Reshaping a nanobody against an antibiotic biosynthesis monooxygenase

The target was an antibiotic biosynthesis monooxygenase from a Chloroflexota bacterium, and the sequence used may be one domain of it. The site lay mostly on helices, with neighbouring strands and loops contributing. Every structure and binding effect described here was a computational prediction, not a measurement.

Target sequence: MTLEGRIRSVLLLQPRDGDYDALVALFKQHDILGLAMREAGCLNAELQVPVNRTGPIVVTAVWTSAAGYAAWRSHPVRERLSTDIERLTERAPESIAGGVYTIAAAVG

Starting nanobody: QVQLQESGGGLVQAGGSLRLSCAASGSTFSIFLFGWYRQAPGKLRELVAAIFDSWFPVYADSVKGRFTISRDNAKNTVYLQMNSLKAEDTAVYYCNADRFEFPFLGNYWGQGTQVTVSS

Here is the predicted structure of the unmutated complex.
Amino acid sequence: MTLEGRIRSVLLLQPRDGDYDALVALFKQHDILGLAMREAGCLNAELQVPVNRTGPIVVTAVWTSAAGYAAWRSHPVRERLSTDIERLTERAPESIAGGVYTIAAAVG
Amino acid sequence: QVQLQESGGGLVQAGGSLRLSCAASGSTFSIFLFGWYRQAPGKLRELVAAIFDSWFPVYADSVKGRFTISRDNAKNTVYLQMNSLKAEDTAVYYCNADRFEFPFLGNYWGQGTQVTVSS
């Protein structure tokens, strides 16, 4: 299976008070990445902590289609977890929240 | 702080057409994903069509070739042209705006507009 032509999403989450472990635990406790895989056509997903624990957590995923990613953005889990996410994150600087990309080249 | 107002719903015969409009007001900077979902009685709300950014549309398989989404950034409005309507398209259609600056909190919904397709 080739990833070229697929959609990659990037989401940046700034942990409140530098508490990376709490945000990681929330994602694991609710299996948020697994839900995307099962319910929205996510092919793979990662939650990445900066090695120096400075700056945002990166959530990246690859999708079978942009429509699947769009559907994920409105998934009920976002509403159910919004209070917990708000408690564990702070507002990122305006221009660094993430994006969506077409994978133009890939190896592997 | 985004308010969405849908219009254009109604009753239409199978094979007919409707055009939905959704105007966004308030803090409309950085609407990353702007589009339409629908919910039929007893079913979950599902994606119909959306535009990433200003010009990259996506469609559910069930509407490809029949529906066209477009966006007018000057008016902060998204349109859904629905052609070749089928009874299965009967649903409440909801406008959705998703602001990237608040990826978990920036998801705004309209009140919905009924589309009913008679056979």
């Amino acid at each position: 299976m080739t990833l070229e032509g697929r959609i990659r999403s990037v989401l940046l989450l700034q942990p409140r008070d530098g508490d990376y472990d709490a945000l990681v635990a929330l994602f694991k406790q609710h299996d948020i990445l697994g839900l995307a895989m099962r319910e929205a056509g996510c092919l793979n997903a990662e939650l990445q902590v900066p090695v120096n624990r400075t700056g945002p957590i990166v959530v990246t995923a690859v999708w079978t289609s942009a429509a699947g990613y769009a559907a994920w953005r409105s998934h009920p889990v976002r509403e159910r977890l919004s209070t917990d996410i708000e408690r564990l994150t702070e507002r990122a600087p305006e221009s660094i929240a993430g994006g969506v990309y077409t994978i133009a080249a890939a190896v592997g | 702080q985004v308010q969405l107002q849908e219009s254009g719903g109604g009753l239409v015969q199978a094979g007919g057409s409707l055009r939905l409009s959704c105007a966004a007001s308030g803090s409309t900077f950085s609407i990353f994903l702007f589009g339409w979902y629908r919910q039929a009685p007893g079913k979950l709300r599902e994606l119909v069509a959306a535009i990433f950014d200003s010009w990259f549309p996506v469609y559910a398989d069930s509407v490809k070739g029949r529906f066209t989404i477009s966006r007018d950034n000057a008016k902060n409005t998204v349109y859904l042209q629905m052609n070749s309507l089928k009874a299965e398209d009967t649903a409440v259609y909801y406008c959705n705006a998703d602001r990237f600056e608040f990826p978990f909190l920036g998801n705004y919904w309209g009140q919905g507009t009924q589309v009913t397709v008679s056979s």

Numbering runs sequentially along each chain, not by an antibody scheme. At the start, the nanobody's framework and its first two binding loops, CDR1 and CDR2, met the target from Ala66 to Ser74 and at Val100. The third loop, CDR3, reached the target's Arg73, Arg78, Ile85 and their surroundings. All replacements were in the nanobody, and each variant was built on and compared with the best design so far.

1. The variant with L33T, F56S and L105F was predicted to bind worse. Leu33 in CDR1 had rested on the target's Ala70 and Arg73, Phe56 in CDR2 on its Ala66, and Leu105 in CDR3 on its Ser82 and Glu86. Smaller, polar side chains at 33 and 56 may have weakened the packing, but the complex could not be modelled reliably.

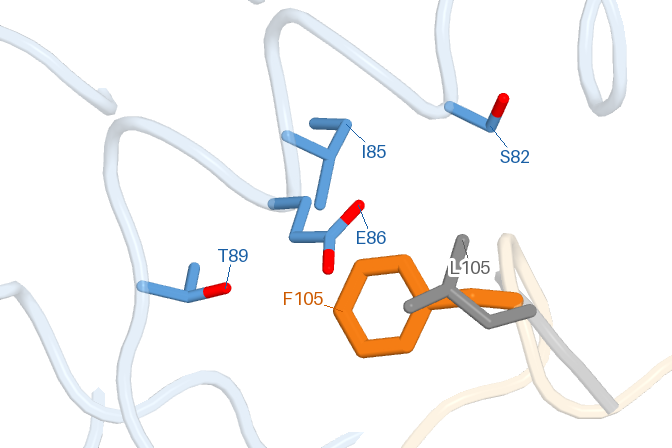
L105F near the target's Ser82, Ile85 and Glu86, with the old side chain gray, the new one orange and target residues blue. Only one of the repeated predictions is pictured each time, with dashes for its possible hydrogen bonds; the text counts only contacts that most of the models share.

2. Together, F32Y, F52I and L105S were predicted to impair binding. Phe32 in CDR1 had touched the target's Val100, while Phe52 in CDR2 had covered its Ala66, Tyr69, Ala70 and Val100. Isoleucine offers less flat surface for that patch, and serine gives up Leu105's nonpolar bulk. The new arrangement was uncertain.

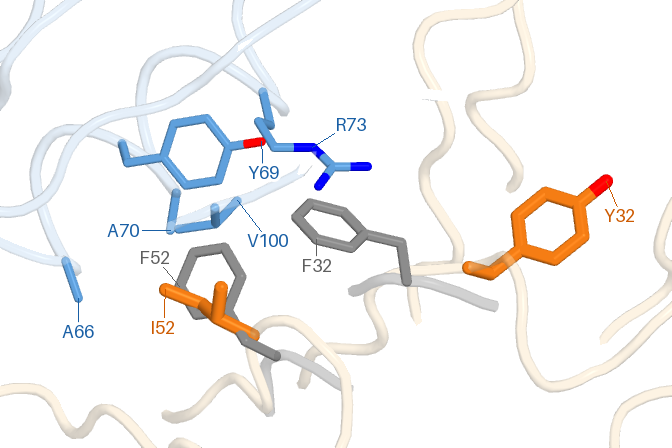
F52I and F32Y near the target's Ala66, Tyr69, Ala70 and Val100.

3. With F52M, F100W and F104D, predicted binding was greatly reduced. In CDR3, Phe100 had lain along the target's Ala97 to Gly99, and Phe104 against its Arg78 and Ile85. No dependable pose emerged. A charge beside that isoleucine could be costly, as could losing the Phe52 ring or enlarging residue 100.

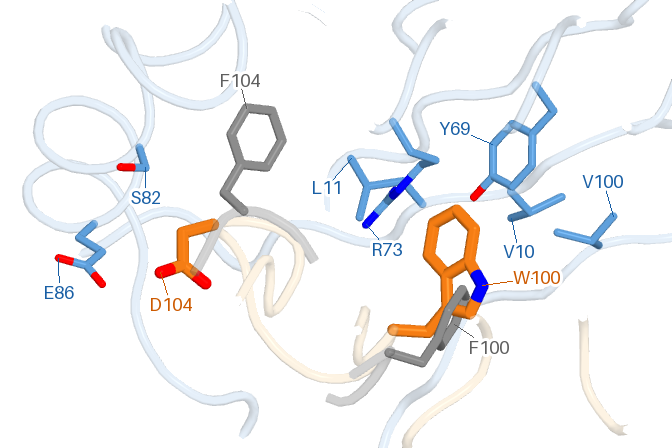
F100W and F104D near the target's Leu11, Tyr69, Arg73 and Glu86.

4. F52W with N107R was predicted to bind much more weakly. Asn107 in CDR3 had hydrogen-bonded to the backbone of the target's Arg73, so arginine there risked both losing the bond and meeting a like charge. Tryptophan may also have been too large for Phe52's place, though the model was too uncertain to tell.

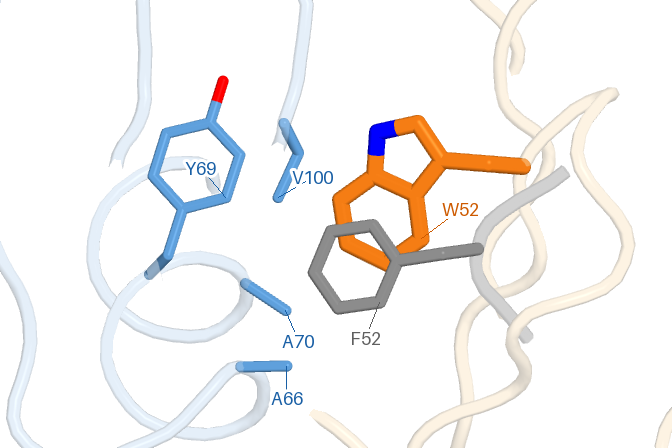
F52W near the target's Ala66, Tyr69, Ala70 and Val100.

5. P103S and F104W, both in CDR3, left predicted binding essentially unchanged. Trp104 kept phenylalanine's partners, added the target's Leu11, Phe27, Ile32 and Ser82, and hydrogen-bonded with its Arg78. Ser103, however, lost proline's packing on the target's Leu11 and backbone bond to its Arg78. Gains and losses may have cancelled, and the starting design stayed.

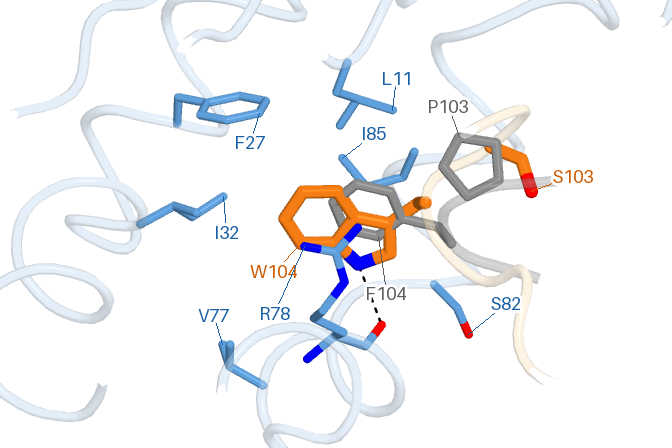
F104W and P103S near the target's Leu11, Phe27, Ile32 and Arg78.

6. The pair L33D and F104Q was predicted to bind far worse. Both put polar groups where hydrophobic side chains had met the target, Leu33 at its Ala70 and Arg73, and Phe104 at its Arg78 and Ile85. Burying polar groups without partners is costly, a plausible explanation although their positions could not be established.

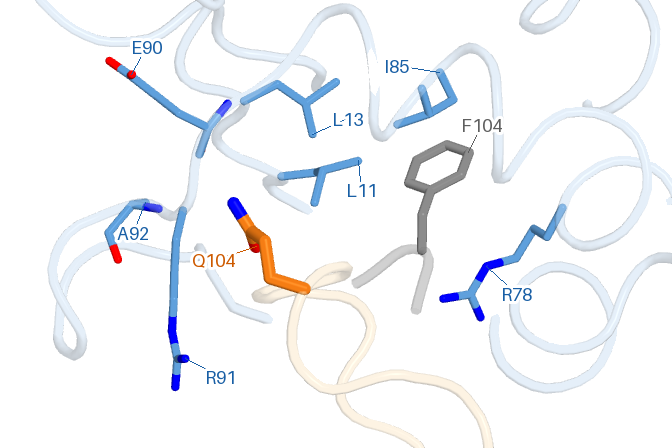
F104Q, overlaid on the earlier pose, near the target's Leu11, Arg78 and Ile85.

7. Combining F52S, F56I and D98E was predicted to impair binding severely. Asp98 in CDR3 had formed salt bridges with the target's Arg73 and Arg78; glutamate keeps the charge but extends its reach. The other replacements removed the rings over the target's Ala66. Without a trustworthy pose, these effects could not be separated.

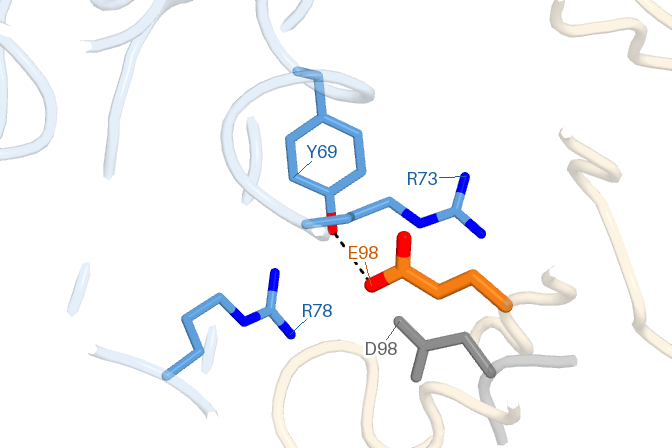
D98E near the target's Tyr69, Arg73 and Arg78.

8. Predicted binding was reduced by F32S with Y59N. Tyr59 in CDR2 had only grazed the target's Ala67, whereas Phe32 had leaned on its Val100, a contact that serine is probably too small to keep. That was the more obvious suspect, but the new interface remained unresolved.

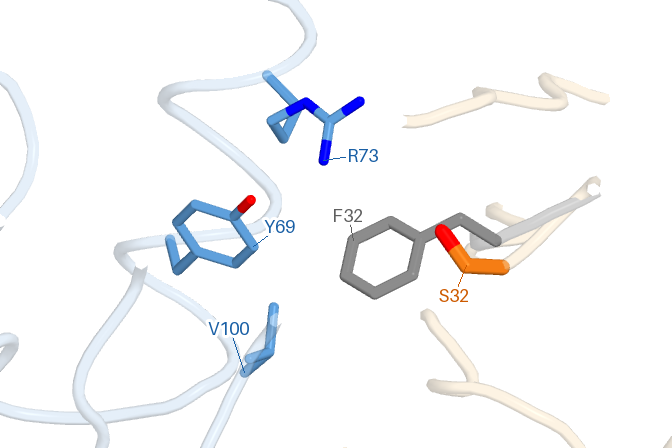
F32S near the target's Tyr69, Arg73 and Val100.

9. A variant carrying L33Q, F104L and L105G was predicted to bind more weakly. Glutamine brought polarity beside the target's Ala70, leucine offered less surface to its Arg78 and Ile85, and glycine left no side chain for its Ser82 and Glu86. Less hydrophobic packing was a possible cause, though the placement was unreliable.

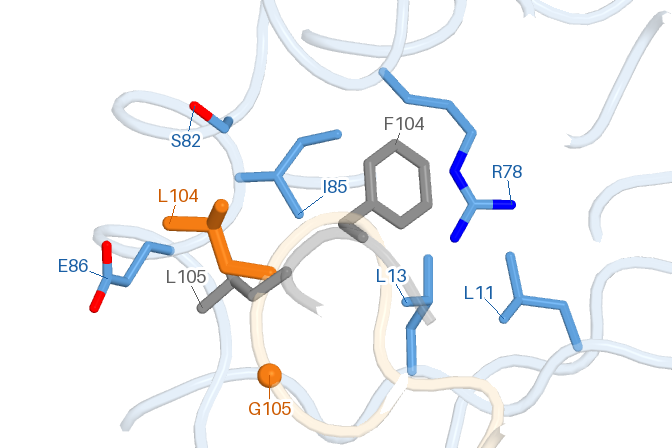
F104L and L105G near the target's Arg78, Ser82, Ile85 and Glu86.

10. R99F and F104Y, both in CDR3, were predicted to improve binding, and became part of the best design so far. Residue 99 hardly met the target's Arg73 before or after, and Tyr104 gave up phenylalanine's packing, merely brushing its Glu86. The framework's Tyr37 gained a hydrogen bond to the target's Ser74, but other contacts disappeared, so the interface did not clearly explain the gain.

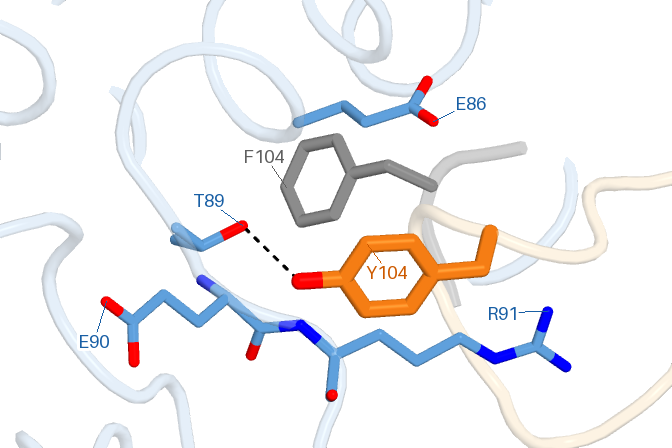
F104Y near the target's Glu86, Thr89 and Arg91, with the old binder overlaid on the new pose.

11. With V58G, E101K and Y104W, the nanobody was predicted to bind better, and all were kept. The pose shifted. Trp104 settled among the target's Leu11, Phe27, Ile32, Arg78, Ser82 and Ile85 and hydrogen-bonded with Arg78, as suits a large ring bearing a donor. Gly58 in CDR2 lost valine's packing on the target's Ala66 and Ala67, while the nanobody's Ala50 moved against Ala66. Lys101 in CDR3 gave up glutamate's salt bridge to the target's Arg91. Tryptophan was an appealing explanation, but its effect was not isolated.

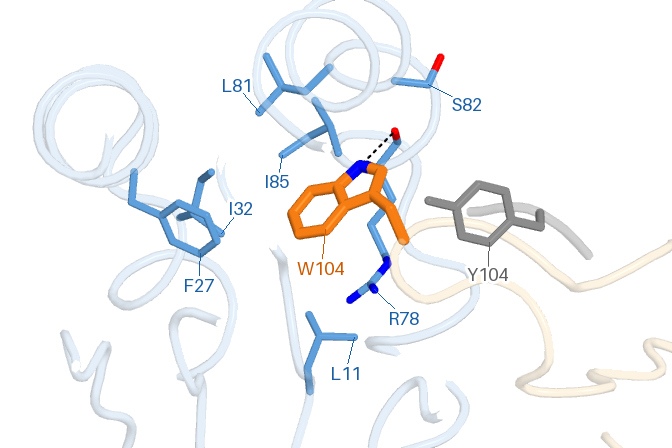
Y104W near the target's Leu11, Phe27, Ile32 and Ile85, with the old binder overlaid on the new pose.

12. With A50L and G58M in CDR2, predicted binding was sharply reduced. Both larger side chains touched the target's Ala66, and Leu50 also reached its Ala70. Yet the nanobody's Leu33 lost its packing, and its Tyr37 lost a hydrogen bond to the target's Ala70 backbone. The added bulk may have wedged the surfaces apart.

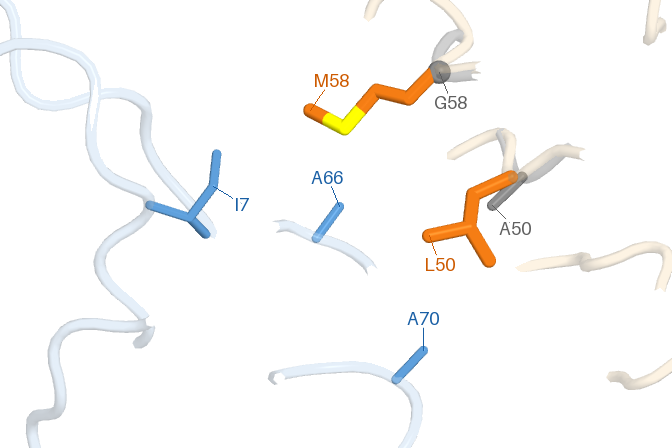
A50L and G58M near the target's Ile7, Ala66 and Ala70, with the old binder overlaid on the new pose.

13. The replacements F56L, F99R and F102H were predicted to improve binding and were carried forward. Leu56 kept the contact that Phe56 had by then made with the target's Ile7, and residue 99, arginine again, still had no lasting partner. In CDR3, His102 traded phenylalanine's packing on the target's Arg91 for a backbone hydrogen bond to its Arg73, and Leu105 gained one too. A better-seated loop may have accounted for the gain.

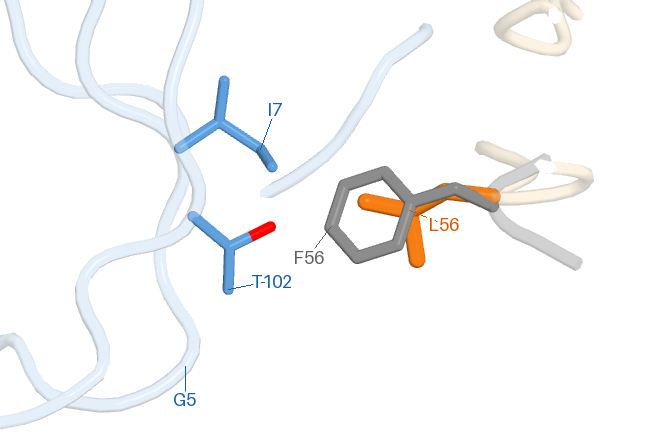
F56L near the target's Gly5, Ile7 and Thr102.

14. L33Y, W104L and L105P together were predicted to bind far worse. Leucine could hardly fill Trp104's pocket, and proline lacks the backbone NH that Leu105 may have offered the target's Arg73. Tyrosine also added bulk where Leu33 had met the target's Tyr69 and Ala70. No credible pose was available to distinguish these possibilities.

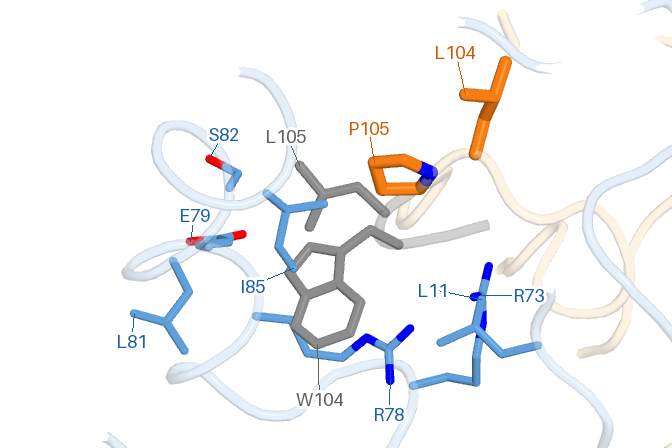
W104L and L105P, overlaid on the earlier pose, near the target's Leu11, Arg73, Arg78 and Ile85.

15. F100G, H102Y and L105R, all in CDR3, were predicted to impair binding. Gly100 lost the ring's packing on the target's Arg73, Gly98 and Gly99, and Tyr102 turned to its Arg91. Arg105 made a salt bridge with the target's Glu86, but neither 102 nor 105 kept its backbone bond to the target's Arg73. The new charge pair apparently did not repay the losses.

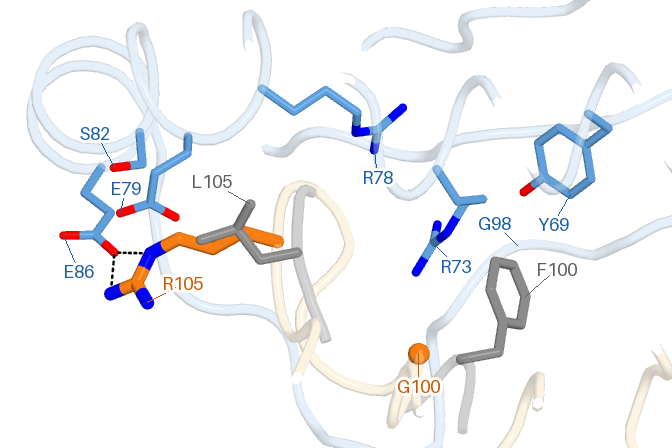
L105R and F100G near the target's Arg73, Ser82, Glu86 and Gly98.

16. The variant with A50E, G58M and L105N was predicted to bind much more weakly. It put a charge and extra bulk where Ala50 and Gly58 had faced the target's Ala66, and a polar group where Leu105 had lain along its Arg78, Glu79 and Ser82. Crowding in CDR2 was again plausible, although the geometry was in doubt.

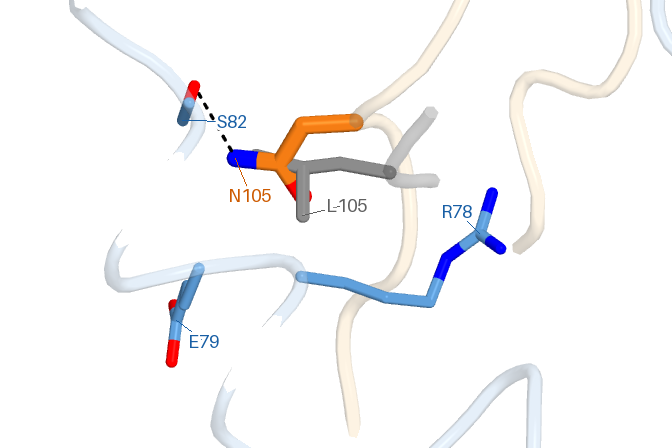
L105N near the target's Arg78, Glu79 and Ser82.

17. Predicted binding was reduced with Y59M and P103S. Residue 59 stayed at the fringe, near the target's Ala67. Ser103 lost proline's backbone bonds to the target's Arg73 and Arg78 and its contact with Ala97, while the nanobody's Tyr37 lost its bond to the target's Ala70. Either replacement might have unsettled the fit.

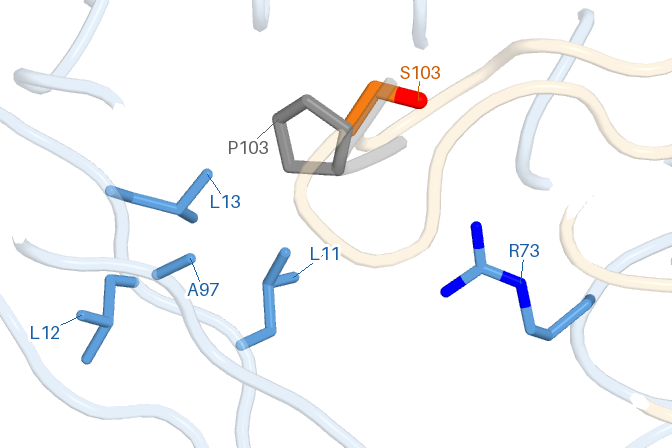
P103S near the target's Leu11, Arg73 and Ala97.

18. F100G with P103S was predicted to bind more tightly, and both were kept. Gly100 exchanged phenylalanine's packing for a backbone hydrogen bond to the target's Arg73. Ser103 kept a backbone bond to that arginine, while His102 lost its own. Each replacement had appeared in a weaker variant with other partners, so their combined flexibility may have let CDR3 settle differently.

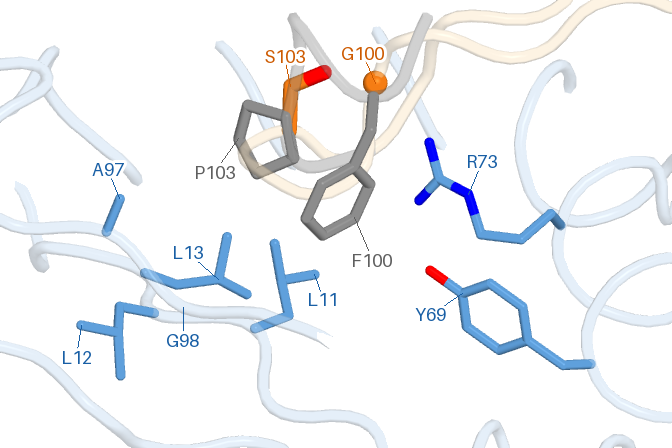
P103S and F100G near the target's Leu11, Tyr69, Arg73 and Ala97.

Variant 18 was the best overall, with a confidently modelled interface, and was predicted to bind far better than the start. It carried F56L, V58G, F100G, E101K, F102H, P103S and F104W.

Final nanobody: QVQLQESGGGLVQAGGSLRLSCAASGSTFSIFLFGWYRQAPGKLRELVAAIFDSWLPGYADSVKGRFTISRDNAKNTVYLQMNSLKAEDTAVYYCNADRGKHSWLGNYWGQGTQVTVSS

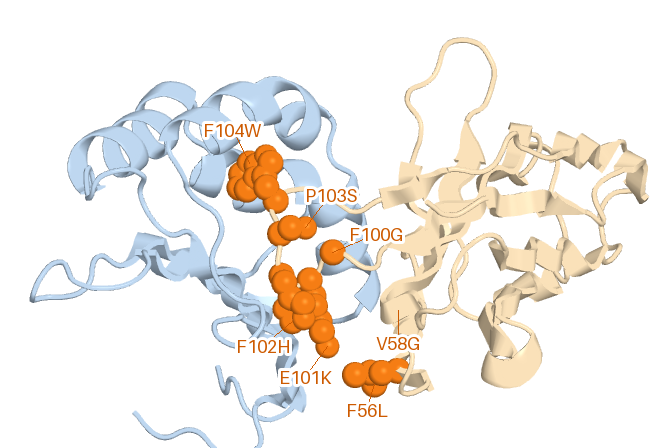
The final complex, with the target pale blue, the nanobody pale orange and side chains that differ from the start as orange spheres.

What did the predictions favor against this target? They favored a close, largely hydrophobic fit around its Ala66, Tyr69, Ala70 and Val100, supplied by the nanobody's Phe32, Leu33, Ala50 and Phe52. Alongside, the nanobody's Leu56 met the target's Ile7, and framework residues Tyr37, Leu47 and Trp109 held the helix from Ala67 to Ser74.

In CDR3, they favored an acidic Asp98 opposite the target's Arg73, with Asn107 and the backbone at 100, 103 and 105 hydrogen-bonding to that same residue. Glycine at 100 and serine at 103 worked as a pair. Tryptophan at 104 filled the pocket lined by the target's Leu11, Phe27, Ile32 and Ile85, with a nonpolar leucine beside it at 105.

Because replacements always came in groups, the cautions are inferences. The predictions argued against replacing Phe32, Leu33, Phe52 or Leu105, against small or strongly polar side chains at 104, and against adding bulk at 50 and 58 together, where the target's surface seemed to leave little room.